# Fitting a helical minibinder to a carboxypeptidase regulatory-like domain

The surface covered by the binder was a patch of beta strands bearing aromatic and aliphatic side chains, with a loop alongside. It belonged to a carboxypeptidase regulatory-like domain-containing protein from Bacteroidota.

Target sequence, possibly a single domain: MMNKYAVIFLVTLLPLFSCKKIEGEGGRSTIVGKVFMSDKSGNNQGEYFIPDYDVFIIYGEENDIYDEDMKTNFDGSFEFKNLREGTYTIYSYSEVSTNPSGLEPVFKTVTIGKKETVDIGTIEVSK

Starting minibinder, 83 residues: SVIKRRVRLQTNIMGIADILIDAILEADPEMPEEKVVEIVSGILEKILKIYLNPDDEDDRKFLARLLAFVEWYTRKKVEKYRQ

This is the structural model for those sequences.
């Protein structure tokens, strides 16, 4: 038996349940990996784990995305610490001539639990 | 905050990209993928420059990165349309 006040109350609660995301900083989980460069640009060709290269993290898979970045270490490694459990998308950029922006993203999506370190392997970029 | 403004802007831009791609492919189903990418990216770059300052390094990085997402999405949508 629903009256108009119960319906109004239920409708006002729907946005609250649909807007919450758990991803982000404030946890104890860590994502690690490396960036591998396949440089075929013609001047300094080579394949190597690239140091000092930008790596980005999206909290989740959807449009509630936060852009946070770091640079890879001398061995090409990166580490995003203090994460809550959830789904994350890690990406870096290839340099391409086929896009007006000059860039093409390379994504890896991972779902992580609490208090764990997850190695997502290698993000392979090129130029 | 800057982060919330950028998330909202990104969401709006990706929605506009979706509309543009659909309209282009409806008008010319055989348009080359590279041309669709060029048109969509070019239009959205002009729109984004209304909200972003090209003299600000952070805005330049955000612009290039968001356009890269748009270009990637555009290619995926065109390829799916032709399957």
């Amino acid at each position: 038996m629903m009256n108009k006040y119960a319906v109004i109350f239920l409708v006002t609660l729907l946005p609250l349940f649909s807007c919450k995301k758990i991803e982000g900083e404030g946890g104890r989980s860590t994502i690690v990996g490396k960036v591998f460069m396949s440089d075929k640009s013609g001047n300094n060709q080579g394949e190597y784990f690239i140091p000092d290269y930008d790596v980005f993290i999206i909290y989740g898979e959807e449009n509630d995305i936060y852009d946070e970045d770091m640079k890879t270490n001398f061995d090409g490694s990166f580490e995003f610490k203090n994460l809550r459990e959830g789904t994350y998308t890690i990406y870096s950029y290839s340099e391409v001539s086929t896009n007006p922006s000059g860039l093409e993203p390379v994504f890896k999506t991972v779902t992580i639990g609490k208090k764990e370190t997850v190695d997502i392997g290698t993000i392979e970029v090129s130029k | 905050s800057v982060i919330k403004r950028r998330v909202r802007l990104q969401t709006n831009i990706m929605g506009i990209a979706d509309i543009l791609i659909d309209a282009i492919l409806e008008a010319d189903p055989e348009m080359p993928e590279e041309k669709v990418v060029e048109i969509v990216s070019g239009i959205l770059e002009k729109i984004l420059k209304i909200y972003l300052n090209p003299d600000d390094e952070d805005d330049r990085k955000f612009l290039a990165r968001l356009l890269a997402f748009v270009e990637w999405y555009t290619r995926k949508k065109v390829e799916k349309y032709r399957q």

Helix 3 of the binder supplied most of the starting interface. Its R65, A68, F69 and W72 lay against the strands, while its E71 and R75 hydrogen-bonded to the target loop at T98 to S101. All structures and binding effects here were model predictions, and experiments might show something different.

Each mutant was built from and compared with the working design, meaning the best one so far.

## 1. Positions 38, 65 and 67

With E to N at position 38, R to M at position 65 and L to M at position 67, the complex was predicted to be less stable. Methionine 65 preserved the packing against target F56 and Y93 but could not form arginine's salt bridge to target D67. Binder S41 also lost contact with target P100. Either loss may have contributed, while the other mutated residues stayed peripheral.

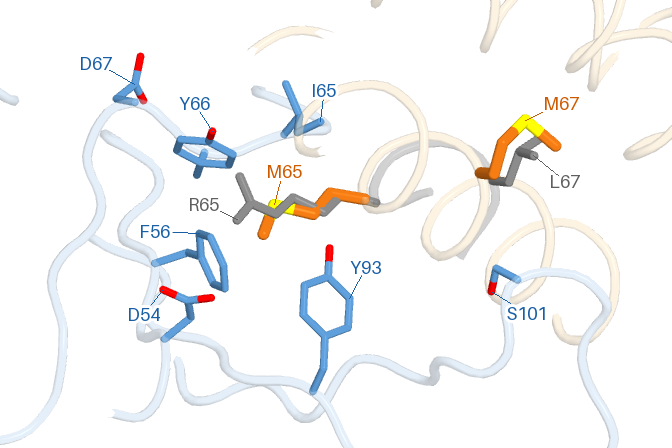
R to M at position 65 and L to M at position 67 near target F56, D67, Y93 and S101, with old side chains gray, new ones orange and target residues blue. Each close-up shows one of several predicted models, with close polar atoms joined by dashes; the text goes by what most predictions agree on, which may be fewer bonds.

## 2. Positions 3, 64 and 71

Our model estimated that I to A at position 3, A to L at position 64 and E to N at position 71 greatly diminished binding. No reliable pose emerged. Of the replaced residues, only E71 had been closely engaged, hydrogen-bonding to target S101, so its loss was the likeliest cause.

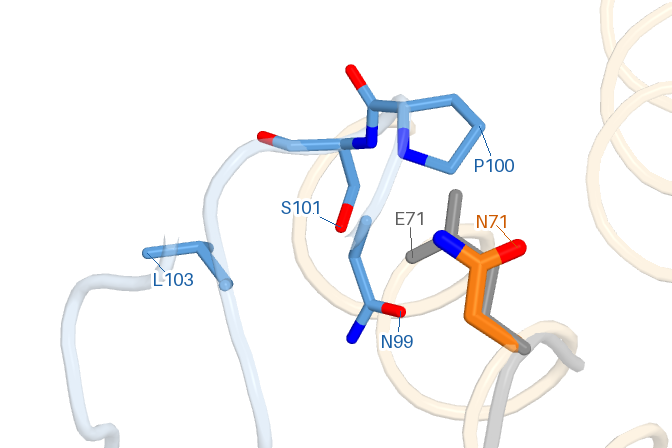
E to N at position 71, overlaid on the earlier pose beside target N99, P100 and S101.

## 3. Positions 64 and 68

The takeaway for A to K at position 64 and A to V at position 68 was that predicted binding deteriorated sharply. The binder could not be placed with confidence. Its A68 had rested against target Y93 and L103, where a branched valine may have lacked room.

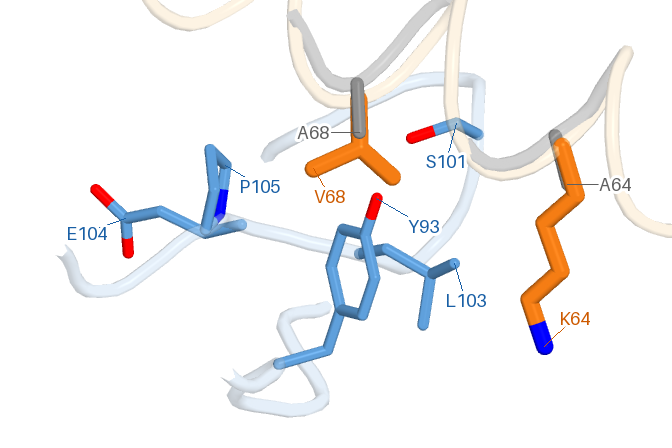
A to K at position 64 and A to V at position 68, overlaid on the earlier pose near target Y93, S101 and L103.

## 4. Positions 10, 68 and 71

Once the binder acquired Q to L at position 10, A to V at position 68 and E to L at position 71, the modelled complex was less stable. The binder adopted another pose, with its L10 against target I65 and neither V68 nor L71 in lasting contact. The new hydrophobic contact apparently could not replace those lost from helix 3.

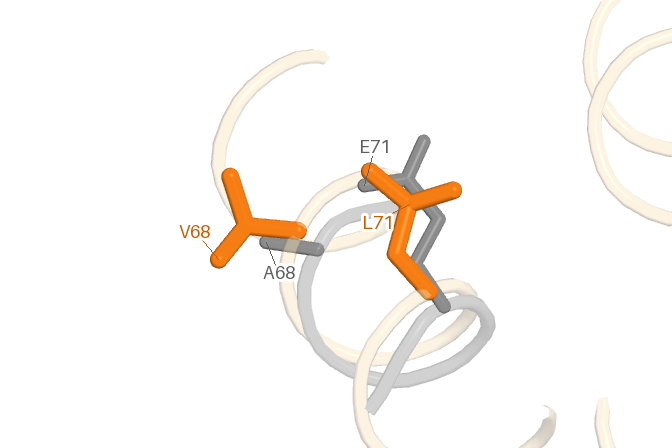
A to V at position 68 and E to L at position 71, with the old binder superposed on the new pose.

## 5. Positions 69 and 71

By our model's estimate, F to L at position 69 and E to T at position 71 weakened binding severely. The pose became uncertain. Binder F69 had covered target I58, Y91, P105 and F107, so this mutant probably disturbed both the hydrophobic packing and the grip on the loop.

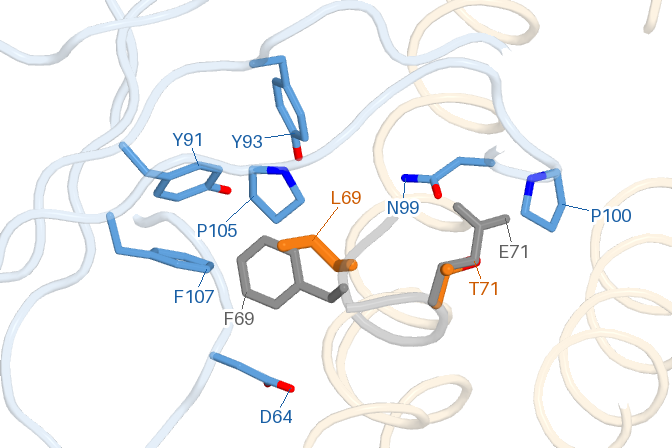
F to L at position 69 and E to T at position 71, with target Y91, N99, P100 and F107.

## 6. Positions 3 and 71

For I to V at position 3 and E to K at position 71, the prediction was much poorer binding. There was no dependable pose to inspect. The first mutation was conservative and peripheral, which pointed to the charge reversal beside target S101 as the likelier problem.

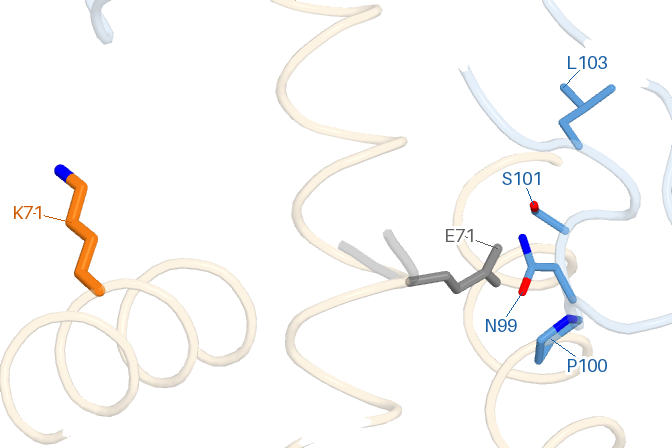
E to K at position 71, overlaid on the earlier pose beside target N99, P100 and S101.

## 7. Positions 11, 34 and 75

Given T to I at position 11, E to A at position 34 and R to F at position 75, the complex was expected to be less stable. The pose shifted, and binder I11 gained contact with target I65. However, phenylalanine could not donate the hydrogen bonds that binder R75 had made to target N99 and the T98 backbone, a loss that plausibly outweighed the gain.

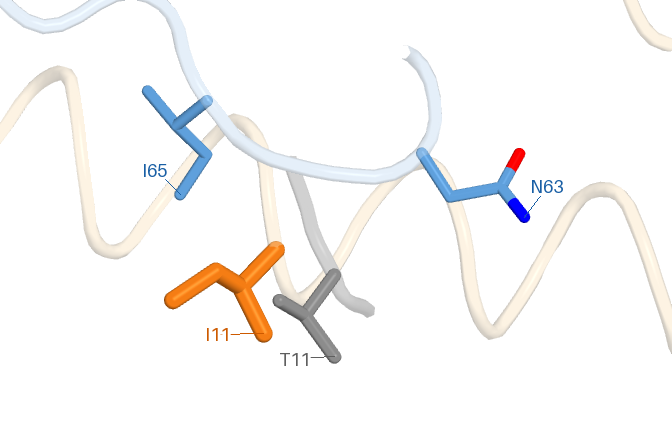
T to I at position 11, with target N63 and I65.

## 8. Positions 34 and 67

Our model estimated that E to L at position 34 and L to N at position 67 diminished binding by a wide margin. It found no convincing pose. Both original residues had only grazed the target, at T98 and S101 respectively, so the contacts did not explain the result.

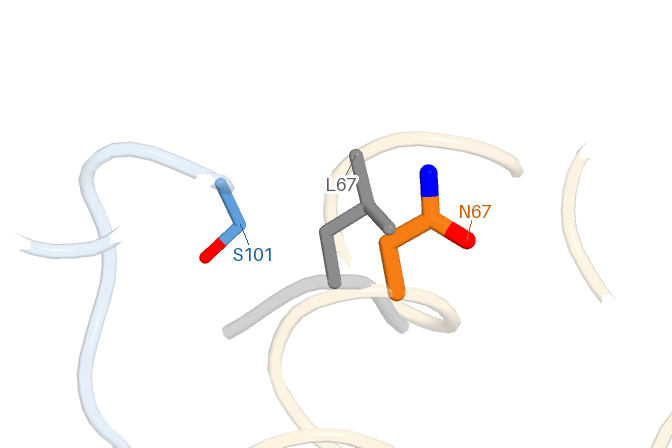
L to N at position 67, with target S101.

## 9. Positions 7 and 71

The takeaway for V to A at position 7 and E to I at position 71 was a steep fall in predicted binding. Again the placement was unreliable. Binder V7 had only brushed target I65, so suspicion fell on isoleucine, whose side chain could not hydrogen-bond to target S101. The starting sequence was still the working design.

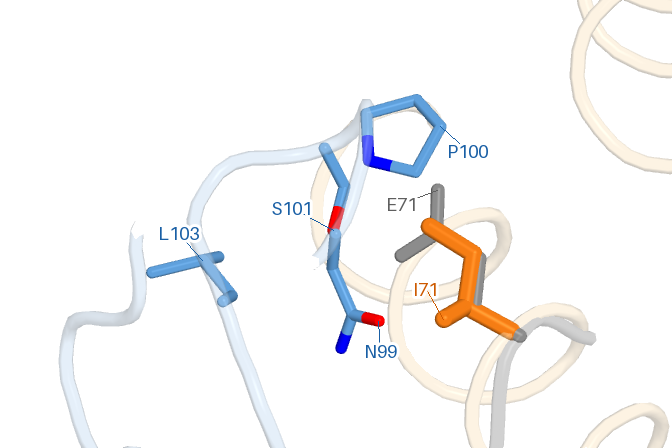
E to I at position 71, overlaid on the earlier pose beside target N99, P100 and S101.

## 10. Positions 54 and 72

With P to I at position 54 and W to H at position 72, the complex was predicted to be more stable. Histidine kept tryptophan's packing against target P105 and F107 and added a hydrogen bond to target E62, which also gained a salt bridge from binder K76. A smaller, polar ring seemed to suit this boundary between hydrophobic and acidic surface. Binder position 54 made no lasting contact, though an indirect effect remained possible. Both mutations entered the working design.

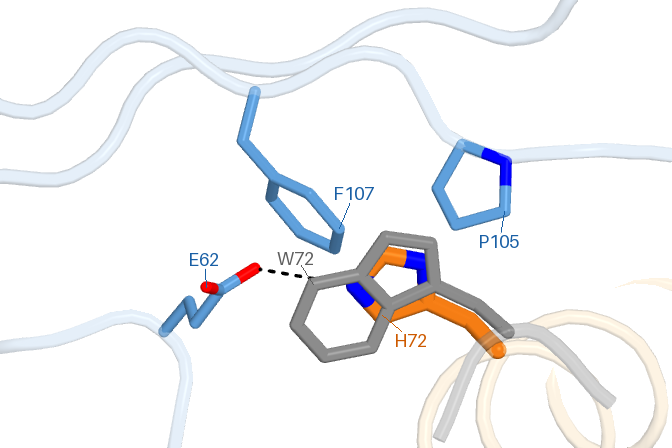
W to H at position 72, with target E62, P105 and F107.

## 11. Positions 10 and 68

In our model, Q to S at position 10 and A to K at position 68 reduced binding. The binder settled differently, losing the packing of its Q10 against target I65 and of its A68 against target Y93 and L103. Lysine, like valine, was probably too large for alanine's place.

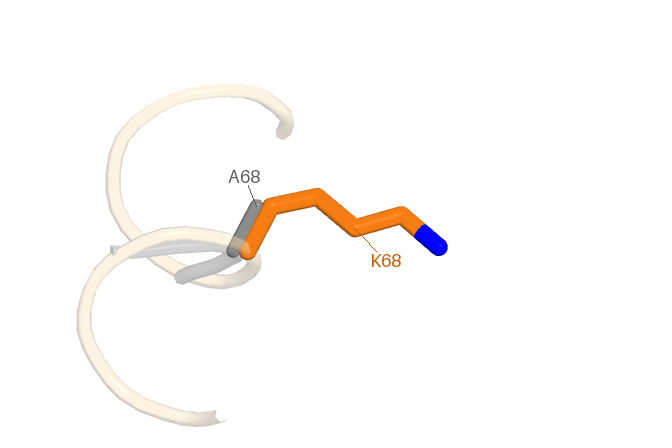
A to K at position 68, with the old binder superposed on the new pose.

## 12. Positions 34, 68 and 69

For E to Q at position 34, A to T at position 68 and F to M at position 69, computed binding deteriorated greatly. In an altered pose, binder T68 had no steady partner, and M69 met target I65 instead of Y91 and F107. Crowding at 68 and loss of the aromatic ring at 69 were both plausible causes.

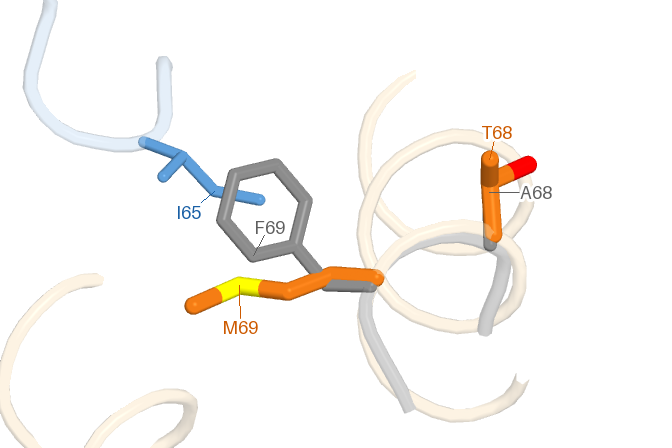
A to T at position 68 and F to M at position 69, with target I65 and the old binder superposed on the new pose.

## 13. Positions 7 and 21

Once the binder acquired V to K at position 7 and I to A at position 21, the modelled complex was more stable. Where valine had skimmed target I65, the longer lysine lay against target D67 and hydrogen-bonded to its backbone. Binder Y73 also engaged target E62 and N63, and binder F69 reached target Y93. Position 21 stayed out of the interface, making lysine the likelier contributor, although neither mutation was tested alone. Both were carried forward.

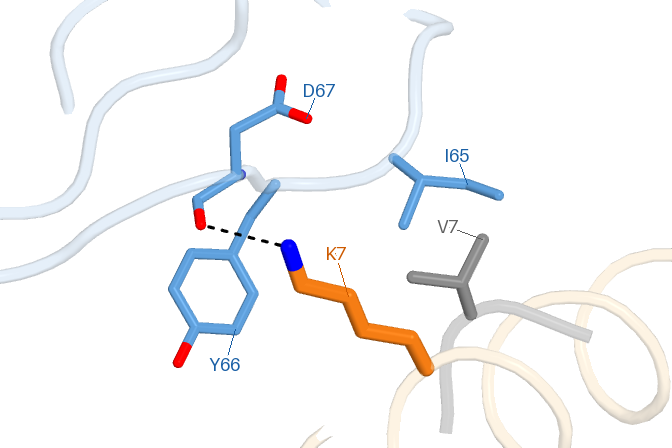
V to K at position 7, with target I65, Y66 and D67.

## 14. Positions 68 and 73

Our model estimated that A to G at position 68 and Y to A at position 73 left binding about the same. Glycine exchanged alanine's packing for a backbone hydrogen bond to target S101. Tyrosine's contacts with target E62 and N63 disappeared, suggesting that they were dispensable or that their loss was offset. The working design was unchanged.

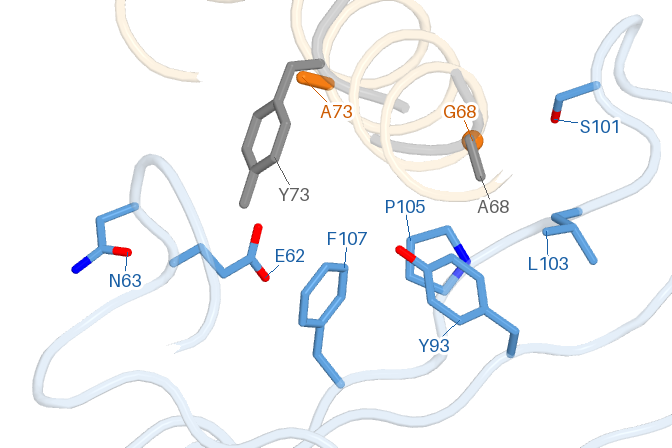
A to G at position 68 and Y to A at position 73, with target E62, N63, Y93 and S101.

## 15. Positions 3, 64 and 71

The takeaway for I to K at position 3, A to R at position 64 and E to D at position 71 was that predicted binding improved. Binder K3 formed a salt bridge with target E68 and a hydrogen bond to the D67 backbone. Binder R64 reached target L103 and the S101 backbone, while binder H72 switched its hydrogen bond from target E62 to E104.

Unlike the earlier replacements at 71, aspartate retained the carboxylate and its hydrogen bonds to target S101, which probably explained why it was accommodated. All three mutations joined the working design, their separate contributions unknown.

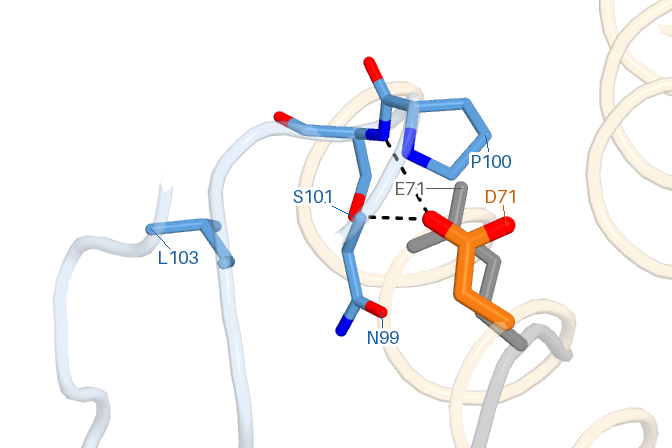
E to D at position 71, with target N99, P100, S101 and L103.

## 16. Positions 65 and 68

Given R to Q at position 65 and A to G at position 68, the complex was expected to be about as stable as before. Binder R65, which by now paired with target D54, gave way to a glutamine that hydrogen-bonded there and still lay against target F56 and Y93. Binder K61 gained a salt bridge to D54, perhaps compensating, though it also approached the like-charged target K71. Glycine made only glancing contacts. Neither mutation was kept.

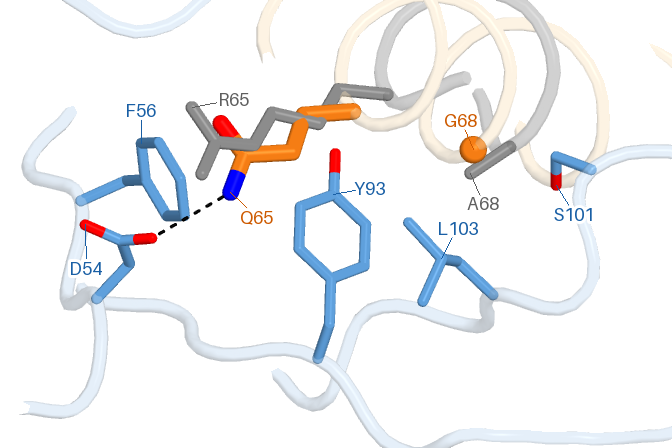
R to Q at position 65 and A to G at position 68, with target D54, F56, Y93 and L103.

## What this target wanted from a binder

The best design was mutant 15, which also carried the mutations of mutants 10 and 13. It was predicted to bind far better than the start, with a confidently modelled interface.

Final sequence: SVKKRRKRLQTNIMGIADILADAILEADPEMPEEKVVEIVSGILEKILKIYLNIDDEDDRKFLRRLLAFVDHYTRKKVEKYRQ

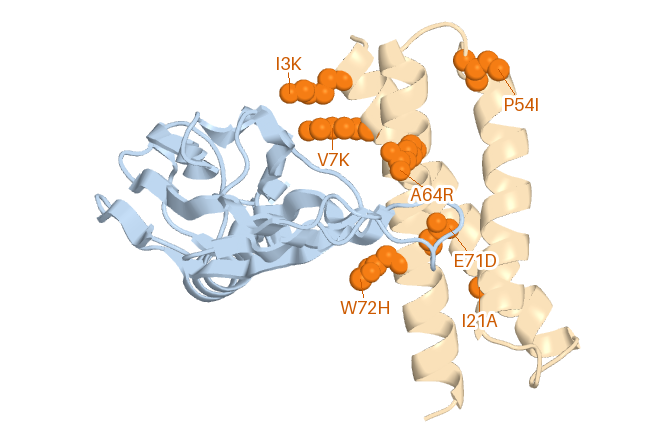
The final complex, with the target pale blue, the binder pale orange and side chains that differ from the start as orange spheres.

Because mutations always came in groups, preferences at single positions were inferences. The predictions favored an interface carried by binder helix 3, with alanine or glycine at 68 facing target Y93 and L103, phenylalanine at 69 among the target's aromatic rings, and histidine at 72 against target E104, P105 and F107. Position 65 suited arginine or glutamine, which could both pack and make a polar side-chain contact. To hold the target loop, the predictions favored a carboxylate at binder position 71, flanked by arginines at 64 and 75.

Around this core, they favored lysines at binder positions 3, 7 and 76, which finally paired with target E68, D67 and E62 respectively. They disfavored every mutant that enlarged residue 68, removed the carboxylate at 71, or replaced F69 or R75. Mutants altering binder Q10, E34 or L67 also fared poorly, so light contact was no assurance that a position was free to change.